# Fitting a nanobody to the helical face of a bacterial protein

This site posed a problem of mixed chemistry: a binder had to cover hydrophobic side chains on neighbouring helices while accommodating the polar and charged groups around them. The target was a Gfo/Idh/MocA-like oxidoreductase C-terminal domain-containing protein from Bacilli.

Target sequence: MGHAILGYNKAGEVIANAHFSMGNYNAGILYSLLDSQKFNAGVSGSGDSSVFTIQQIEKALAAYKVFINNEEPLIEGDYLNPDQTQILKFIKNCLATAQKEGSVKVLFA

Starting nanobody: QLQLVESGGGLVQAGGSMRLSCAASRNVRDYVLGWHRQAPGKQRELVAKILNGATMYADSVKGRFTISRDNTKNTVYLQMNSLKVEDTAVYYCAAIEYFPRETYWGQGTQVTVSS

Modelled complex:
Amino acid sequence: MGHAILGYNKAGEVIANAHFSMGNYNAGILYSLLDSQKFNAGVSGSGDSSVFTIQQIEKALAAYKVFINNEEPLIEGDYLNPDQTQILKFIKNCLATAQKEGSVKVLFA
Amino acid sequence: QLQLVESGGGLVQAGGSMRLSCAASRNVRDYVLGWHRQAPGKQRELVAKILNGATMYADSVKGRFTISRDNTKNTVYLQMNSLKVEDTAVYYCAAIEYFPRETYWGQGTQVTVSS
């Protein structure tokens, strides 16, 4: 059991992924960043998906940078643990797709 | 324009407990909320922060302090257990708006831990 959070482009290709074991609080962070707590079934995602706009992903990135970097913006070279790296990479990949296509689809499995 | 008012500080013996409260003058649902502290002669340091349900703590307080929030009262709390003399400081509430980035501070509340 666990969380698999997947981003898709309009062609249906997976362009971002984040995986968390059951009980890993970092999954909760990603649900919170995407205002998607309704898709968190506890031990896993609900299996539902949603389409996110560029603005929603930009807001998630800004919020996460503040959250992990205390008082300062995240800068290159800052140490991130694997879960933090996974979240940041997921959001950035979703943003890149949303910038190219106008939106990105995210599945919470 | 956002005002933060801390309360709950005071004198407590080492090993004791204390809860700090910070009331916001308006809705802070979309803010990173936190507690910082400044001991005499030291720089202000992060104690804890919360974004929705996600929390982070300074290593020096992990397992002893708990940050929580009550959105219906626009209030953030810091429950401090197993207090040590080195926890003595002025504790400040902070709210960080992240789009655009702005930080709001309370005036602080003194916590004094006696041995």

All structures and outcomes were computed, and none was confirmed by experiment. Numbering is sequential along each chain and follows no antibody scheme.

Initially, the nanobody's CDR2 loop lay against target I29, S32 and F67, while CDR1 and CDR3 met at target V66. A script chose the mutations, and each design was compared with the best so far, the baseline.

## G53V and I96T

The G53V/I96T design was predicted to grip the target more tightly and became the baseline. In CDR2, V53 only grazed target S32 and Q37, and in CDR3 the smaller T96 still rested on target V66. Binder V32 gained contact with target F67 and binder L51 with target L33, while framework L46 left target N70. The nanobody may have settled better onto the hydrophobic patch, though neither mutation was tested alone.

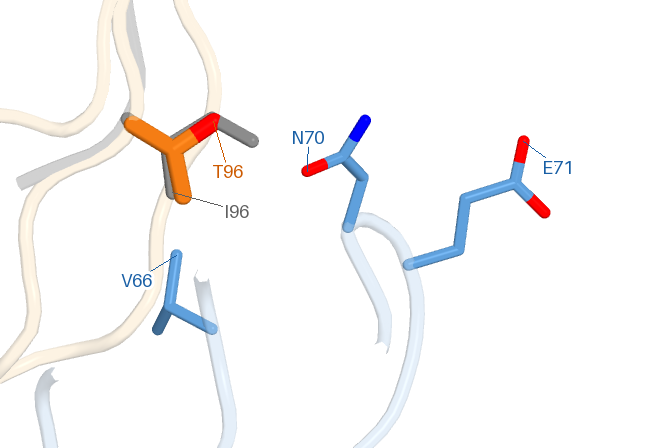
I96T near target V66, N70 and E71, with the old side chain gray, the new one orange and target residues blue. Each close-up shows one of several predicted models, with close polar atoms joined by dashes; a bond that most other predictions lack is treated as absent in the text.

## A54V, T55V and R101K

Together, A54V, T55V and R101K hindered predicted binding. In CDR2, V54 added target Y25 and F67 to its contact with I29, and V55 made a backbone hydrogen bond to Y25. However, K101 in CDR3 lost arginine's contact with target E72, and binder V32 came off F67. Those losses may have outweighed the gains.

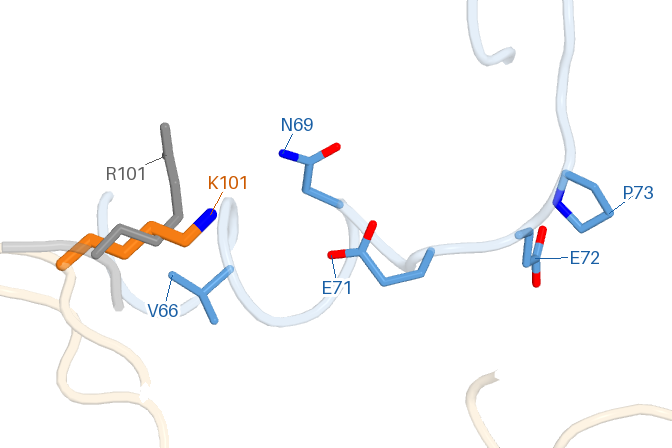
R101K near target V66, E71 and E72.

## L51V, P100S and R101E

For L51V/P100S/R101E, the computed result was a gain in binding, and all three were carried forward. In CDR2, the shorter V51 kept target F67 but gave up L33. In CDR3, position 100 made no lasting contact either way, and E101 merely brushed target V66, where arginine had lain against V66 and E72. Binder Y98 also left V66. The benefit plausibly came through binder N52, which gained hydrogen bonds to target D35 and the S32 backbone.

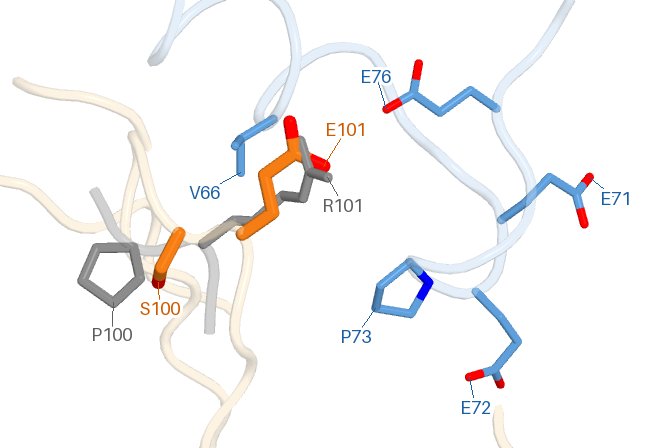
R101E and P100S with target V66, E71 and E72.

## K49M, I50F and N52S

The CDR2 design K49M/I50F/N52S showed a large loss in predicted affinity and could not be placed reliably on the target. Binder K49 had hydrogen-bonded to target N70 and the F67 backbone, and binder N52 to target S32, D35 and Q37, whereas I50 hardly reached the target. Methionine lacks lysine's amine and serine lacks asparagine's reach, so lost hydrogen bonds were a likely cause.

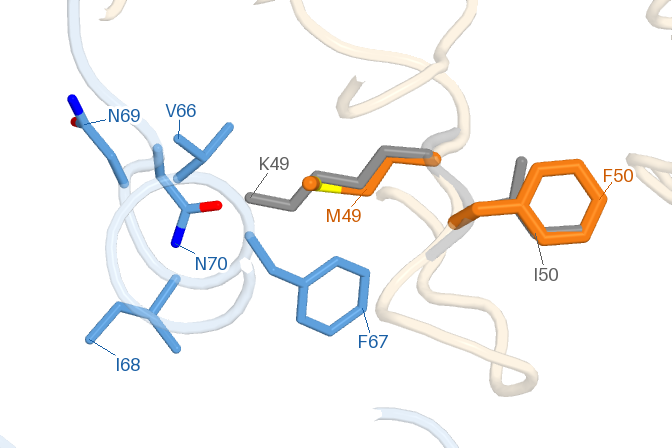
K49M and I50F, laid onto the baseline pose near target F67 and N70.

## F99H

Against the baseline, F99H came out negative for computed binding. In CDR3, F99 had covered target E58, K59 and A62, but histidine kept only A62. The smaller, more polar ring probably made a poorer cover for the aliphatic stems of those charged residues.

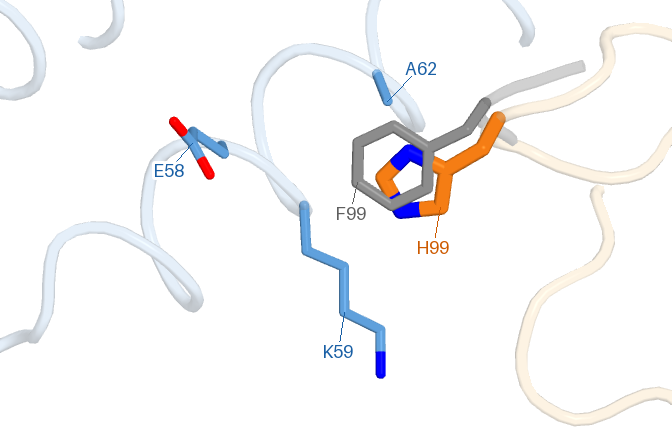
F99H beside target E58, K59 and A62.

## A54K

A54K was predicted to be far worse than the baseline. The alanine methyl in CDR2 had sat against target I29, and with lysine no dependable binding mode emerged. A long, charged side chain probably could not be accommodated so near that hydrophobic surface.

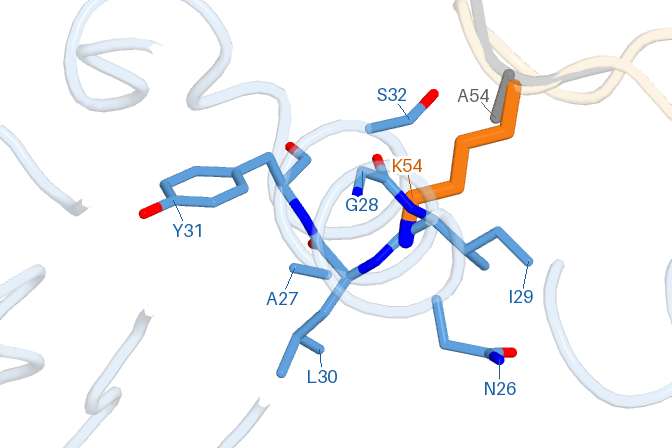
A54K, laid onto the baseline pose near target G28, I29 and S32.

## V32F and E97W

The V32F/E97W form was predicted to hold the target far less tightly, and its placement was uncertain. V32 in CDR1 had nestled against target V66 and F67, while E97 in CDR3 only skimmed V66. Either new aromatic ring could have crowded the helix.

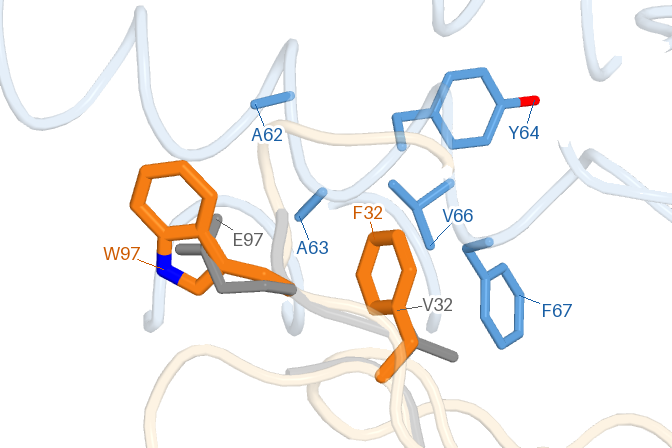
V32F and E97W, laid onto the baseline pose near target A63, V66 and F67.

## V32I, V53Y and M56L

Combining V32I, V53Y and M56L greatly hindered modelled binding and left no convincing complex. Binder V32 and M56 had both touched target F67, and binder V53 had lain against target Q37. Added bulk or altered branching may have spoiled that fit, but the mutations' effects could not be separated.

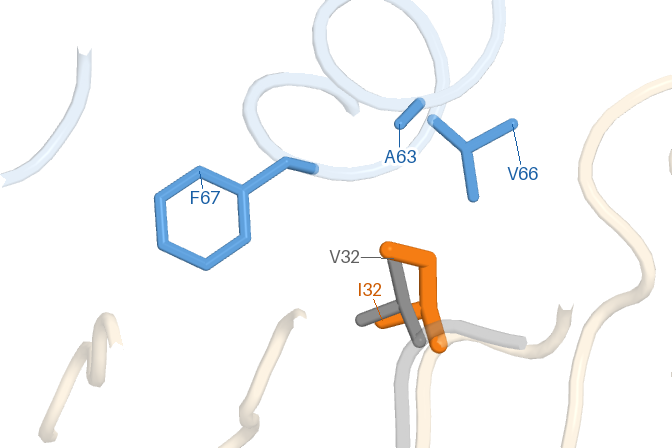
V32I beside target A63, V66 and F67.

## Y98H and E101N

For Y98H/E101N in CDR3, the result was a large loss of predicted binding, with no reliable pose. Y98 had spanned target K59, A62 and A63, whereas E101 scarcely met target V66. That made loss of the tyrosine the likelier cause.

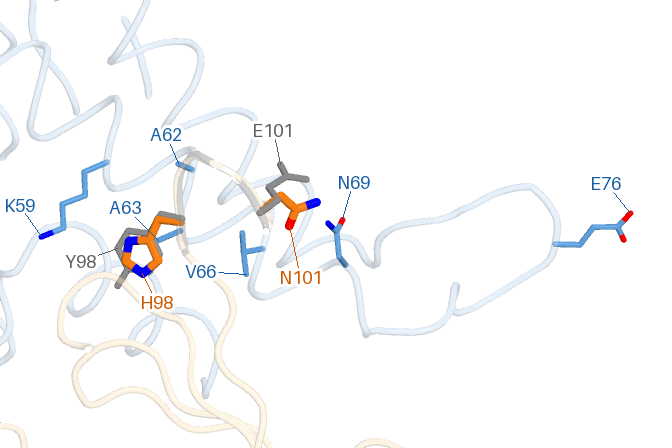
Y98H and E101N with target K59, A62, A63 and V66.

## D30E and N52Y

Design D30E/N52Y showed a steep drop in computed affinity. In CDR1, E30 preserved aspartate's salt bridge to target K59 and also leaned against it. In CDR2, Y52 touched target S32 and L33 but lost asparagine's hydrogen bonds to S32, D35 and Q37. Packing was apparently a poor substitute for that polar network.

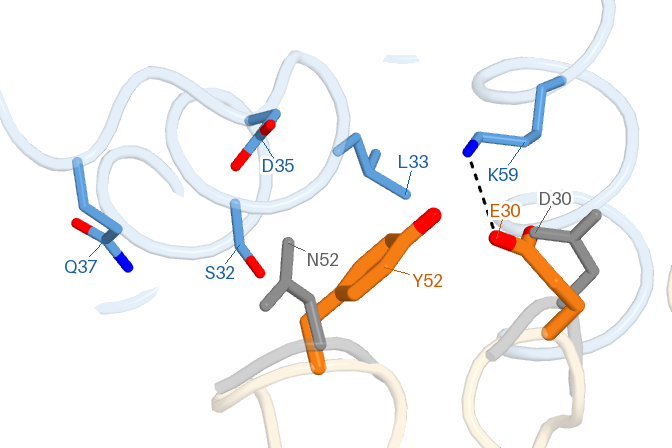
N52Y and D30E with target S32, L33, D35, Q37 and K59.

## F99V

Compared with the baseline, F99V was unfavorable for computed binding. Valine maintained none of the ring's contacts with target E58, K59 and A62. Taken with the histidine result, this suggested that the CDR3 position needed both reach and a nonpolar surface.

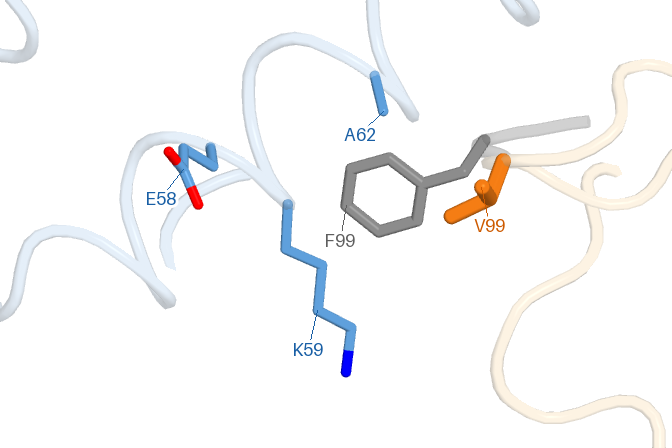
F99V with target E58, K59 and A62.

## Y98L

Y98L fared far worse than the baseline in the prediction, yielding no trustworthy pose. Leucine is hydrophobic but branched, and probably could not replace the flat ring that CDR3 had laid across target K59, A62 and A63.

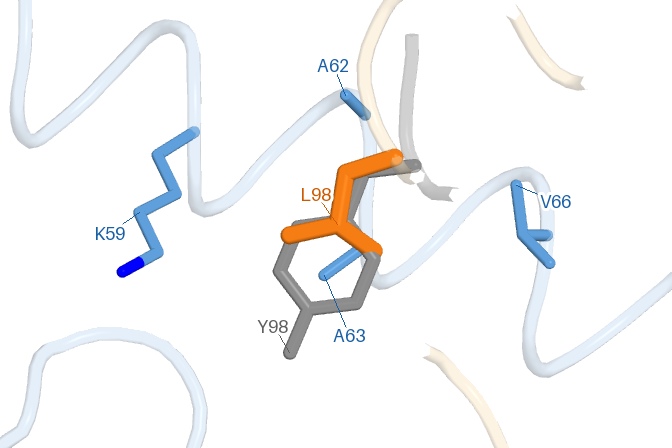
Y98L beside target K59, A62, A63 and V66.

## T55P

The T55P form was predicted to bind more tightly and became the baseline. Threonine had only grazed target F67, and proline made no persistent contact, so contacts did not explain the gain. Proline restricts the backbone and may have steadied CDR2 in a suitable shape.

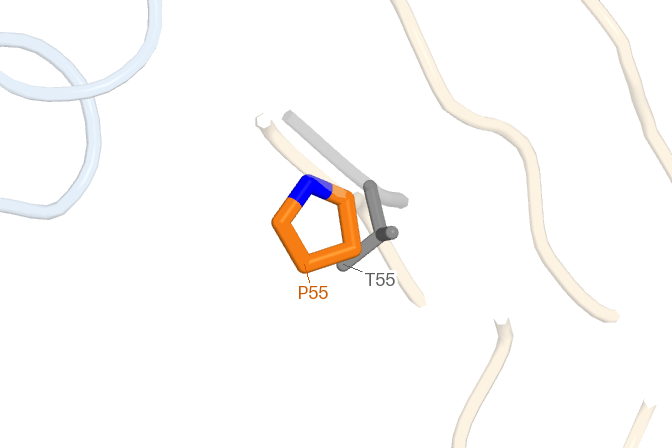
T55P, with no target residue close enough to be drawn.

## V32W, A54V and M56V

V32W, A54V and M56V together severely hindered predicted binding, and the pose became uncertain. In the baseline, binder V32 met target V66 and F67, binder A54 met target I29 and S32, and binder M56 met target Y25 and F67. Enlarging the two small residues while shortening the long one probably mismatched the surfaces.

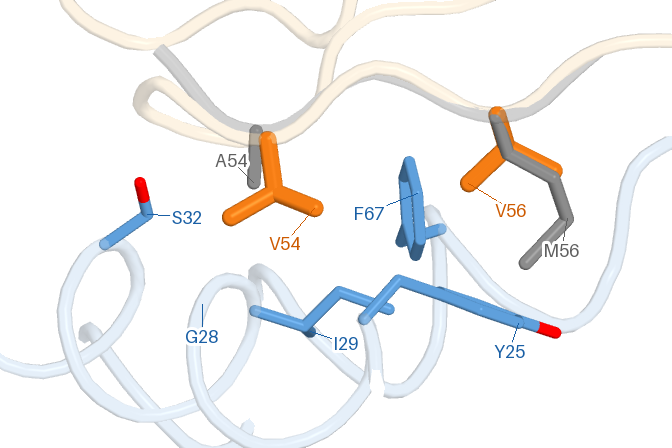
A54V and M56V, laid onto the baseline pose near target Y25, I29 and F67.

## V51F, Y98M and F99R

For V51F/Y98M/F99R, computed binding fell far below the baseline, with no well-defined complex. In this baseline, V51 in CDR2 touched target L33 and F67, where phenylalanine may have been too bulky. CDR3 also lost both rings that had covered the target helix from E58 to A63.

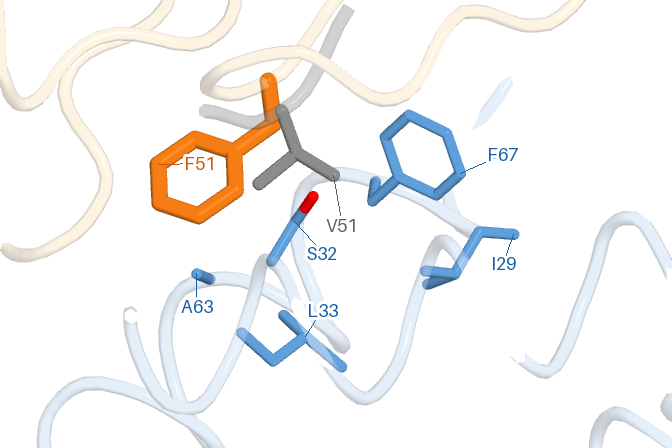
V51F among target I29, L33 and F67.

## V53E

Design V53E showed a loss in predicted affinity. The CDR2 glutamate kept the backbone hydrogen bond to target S32 and added another bond to it, but left target Q37 and brought negative charge near target D35. Binder N52 lost its bonds to D35 and Q37, and binder A54 its backbone bond to S32. Repulsion probably unsettled the network.

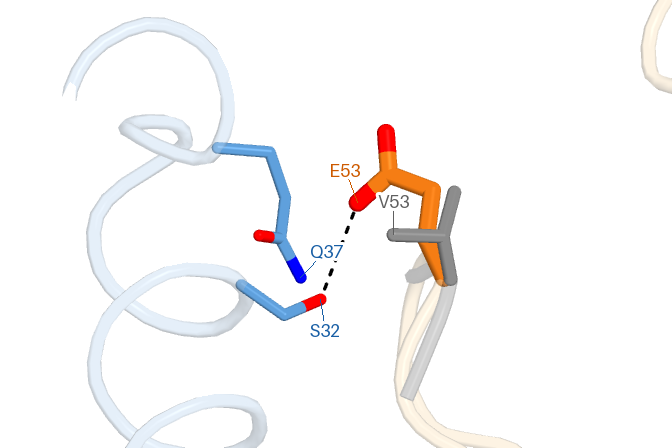
V53E beside target S32 and Q37.

## A54S and Y98W

Against the baseline, A54S/Y98W was strongly negative for computed binding and gave no credible placement. Serine put a hydroxyl where the CDR2 methyl had met target I29, and tryptophan enlarged the CDR3 ring over target K59, A62 and A63. Either could have been responsible.

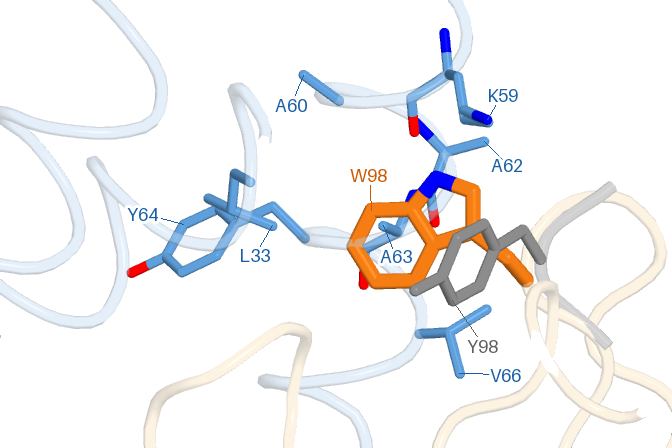
Y98W, laid onto the baseline pose near target K59, A62 and A63.

## The design with L51V, G53V, T55P, I96T, P100S and R101E

The best design carried these six mutations and was predicted to bind far better than the starting nanobody, with a confidently modelled interface.

Final sequence: QLQLVESGGGLVQAGGSMRLSCAASRNVRDYVLGWHRQAPGKQRELVAKIVNVAPMYADSVKGRFTISRDNTKNTVYLQMNSLKVEDTAVYYCAATEYFSEETYWGQGTQVTVSS

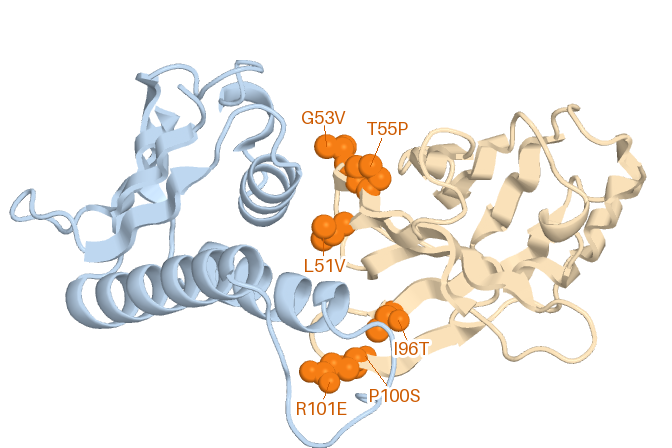
The final complex, with the target pale blue, the binder pale orange and side chains that differ from the start as orange spheres.

## What this target wants from a binder

The predictions favored modest side chains over the hydrophobic centre: binder V32, V51, A54 and T96, with the flexible M56, covered target Y25, I29, L33, V66 and F67. Further along the helix they favored aromatic rings, with binder Y98 and F99 lying over target E58, K59, A62 and A63.

At the rim, the preferred design paired binder D30 with target K59, binder K49 with the target F67 backbone, and binder N52 with target S32, D35 and Q37. Proline was favored at binder position 55 without steady contact.

On the binder, single mutations argued against lysine at 54, glutamate at 53, leucine at 98, and histidine or valine at 99. Combined mutations suggested, less certainly, avoiding extra bulk at 32 and preserving the hydrogen-bonding side chains at 49 and 52.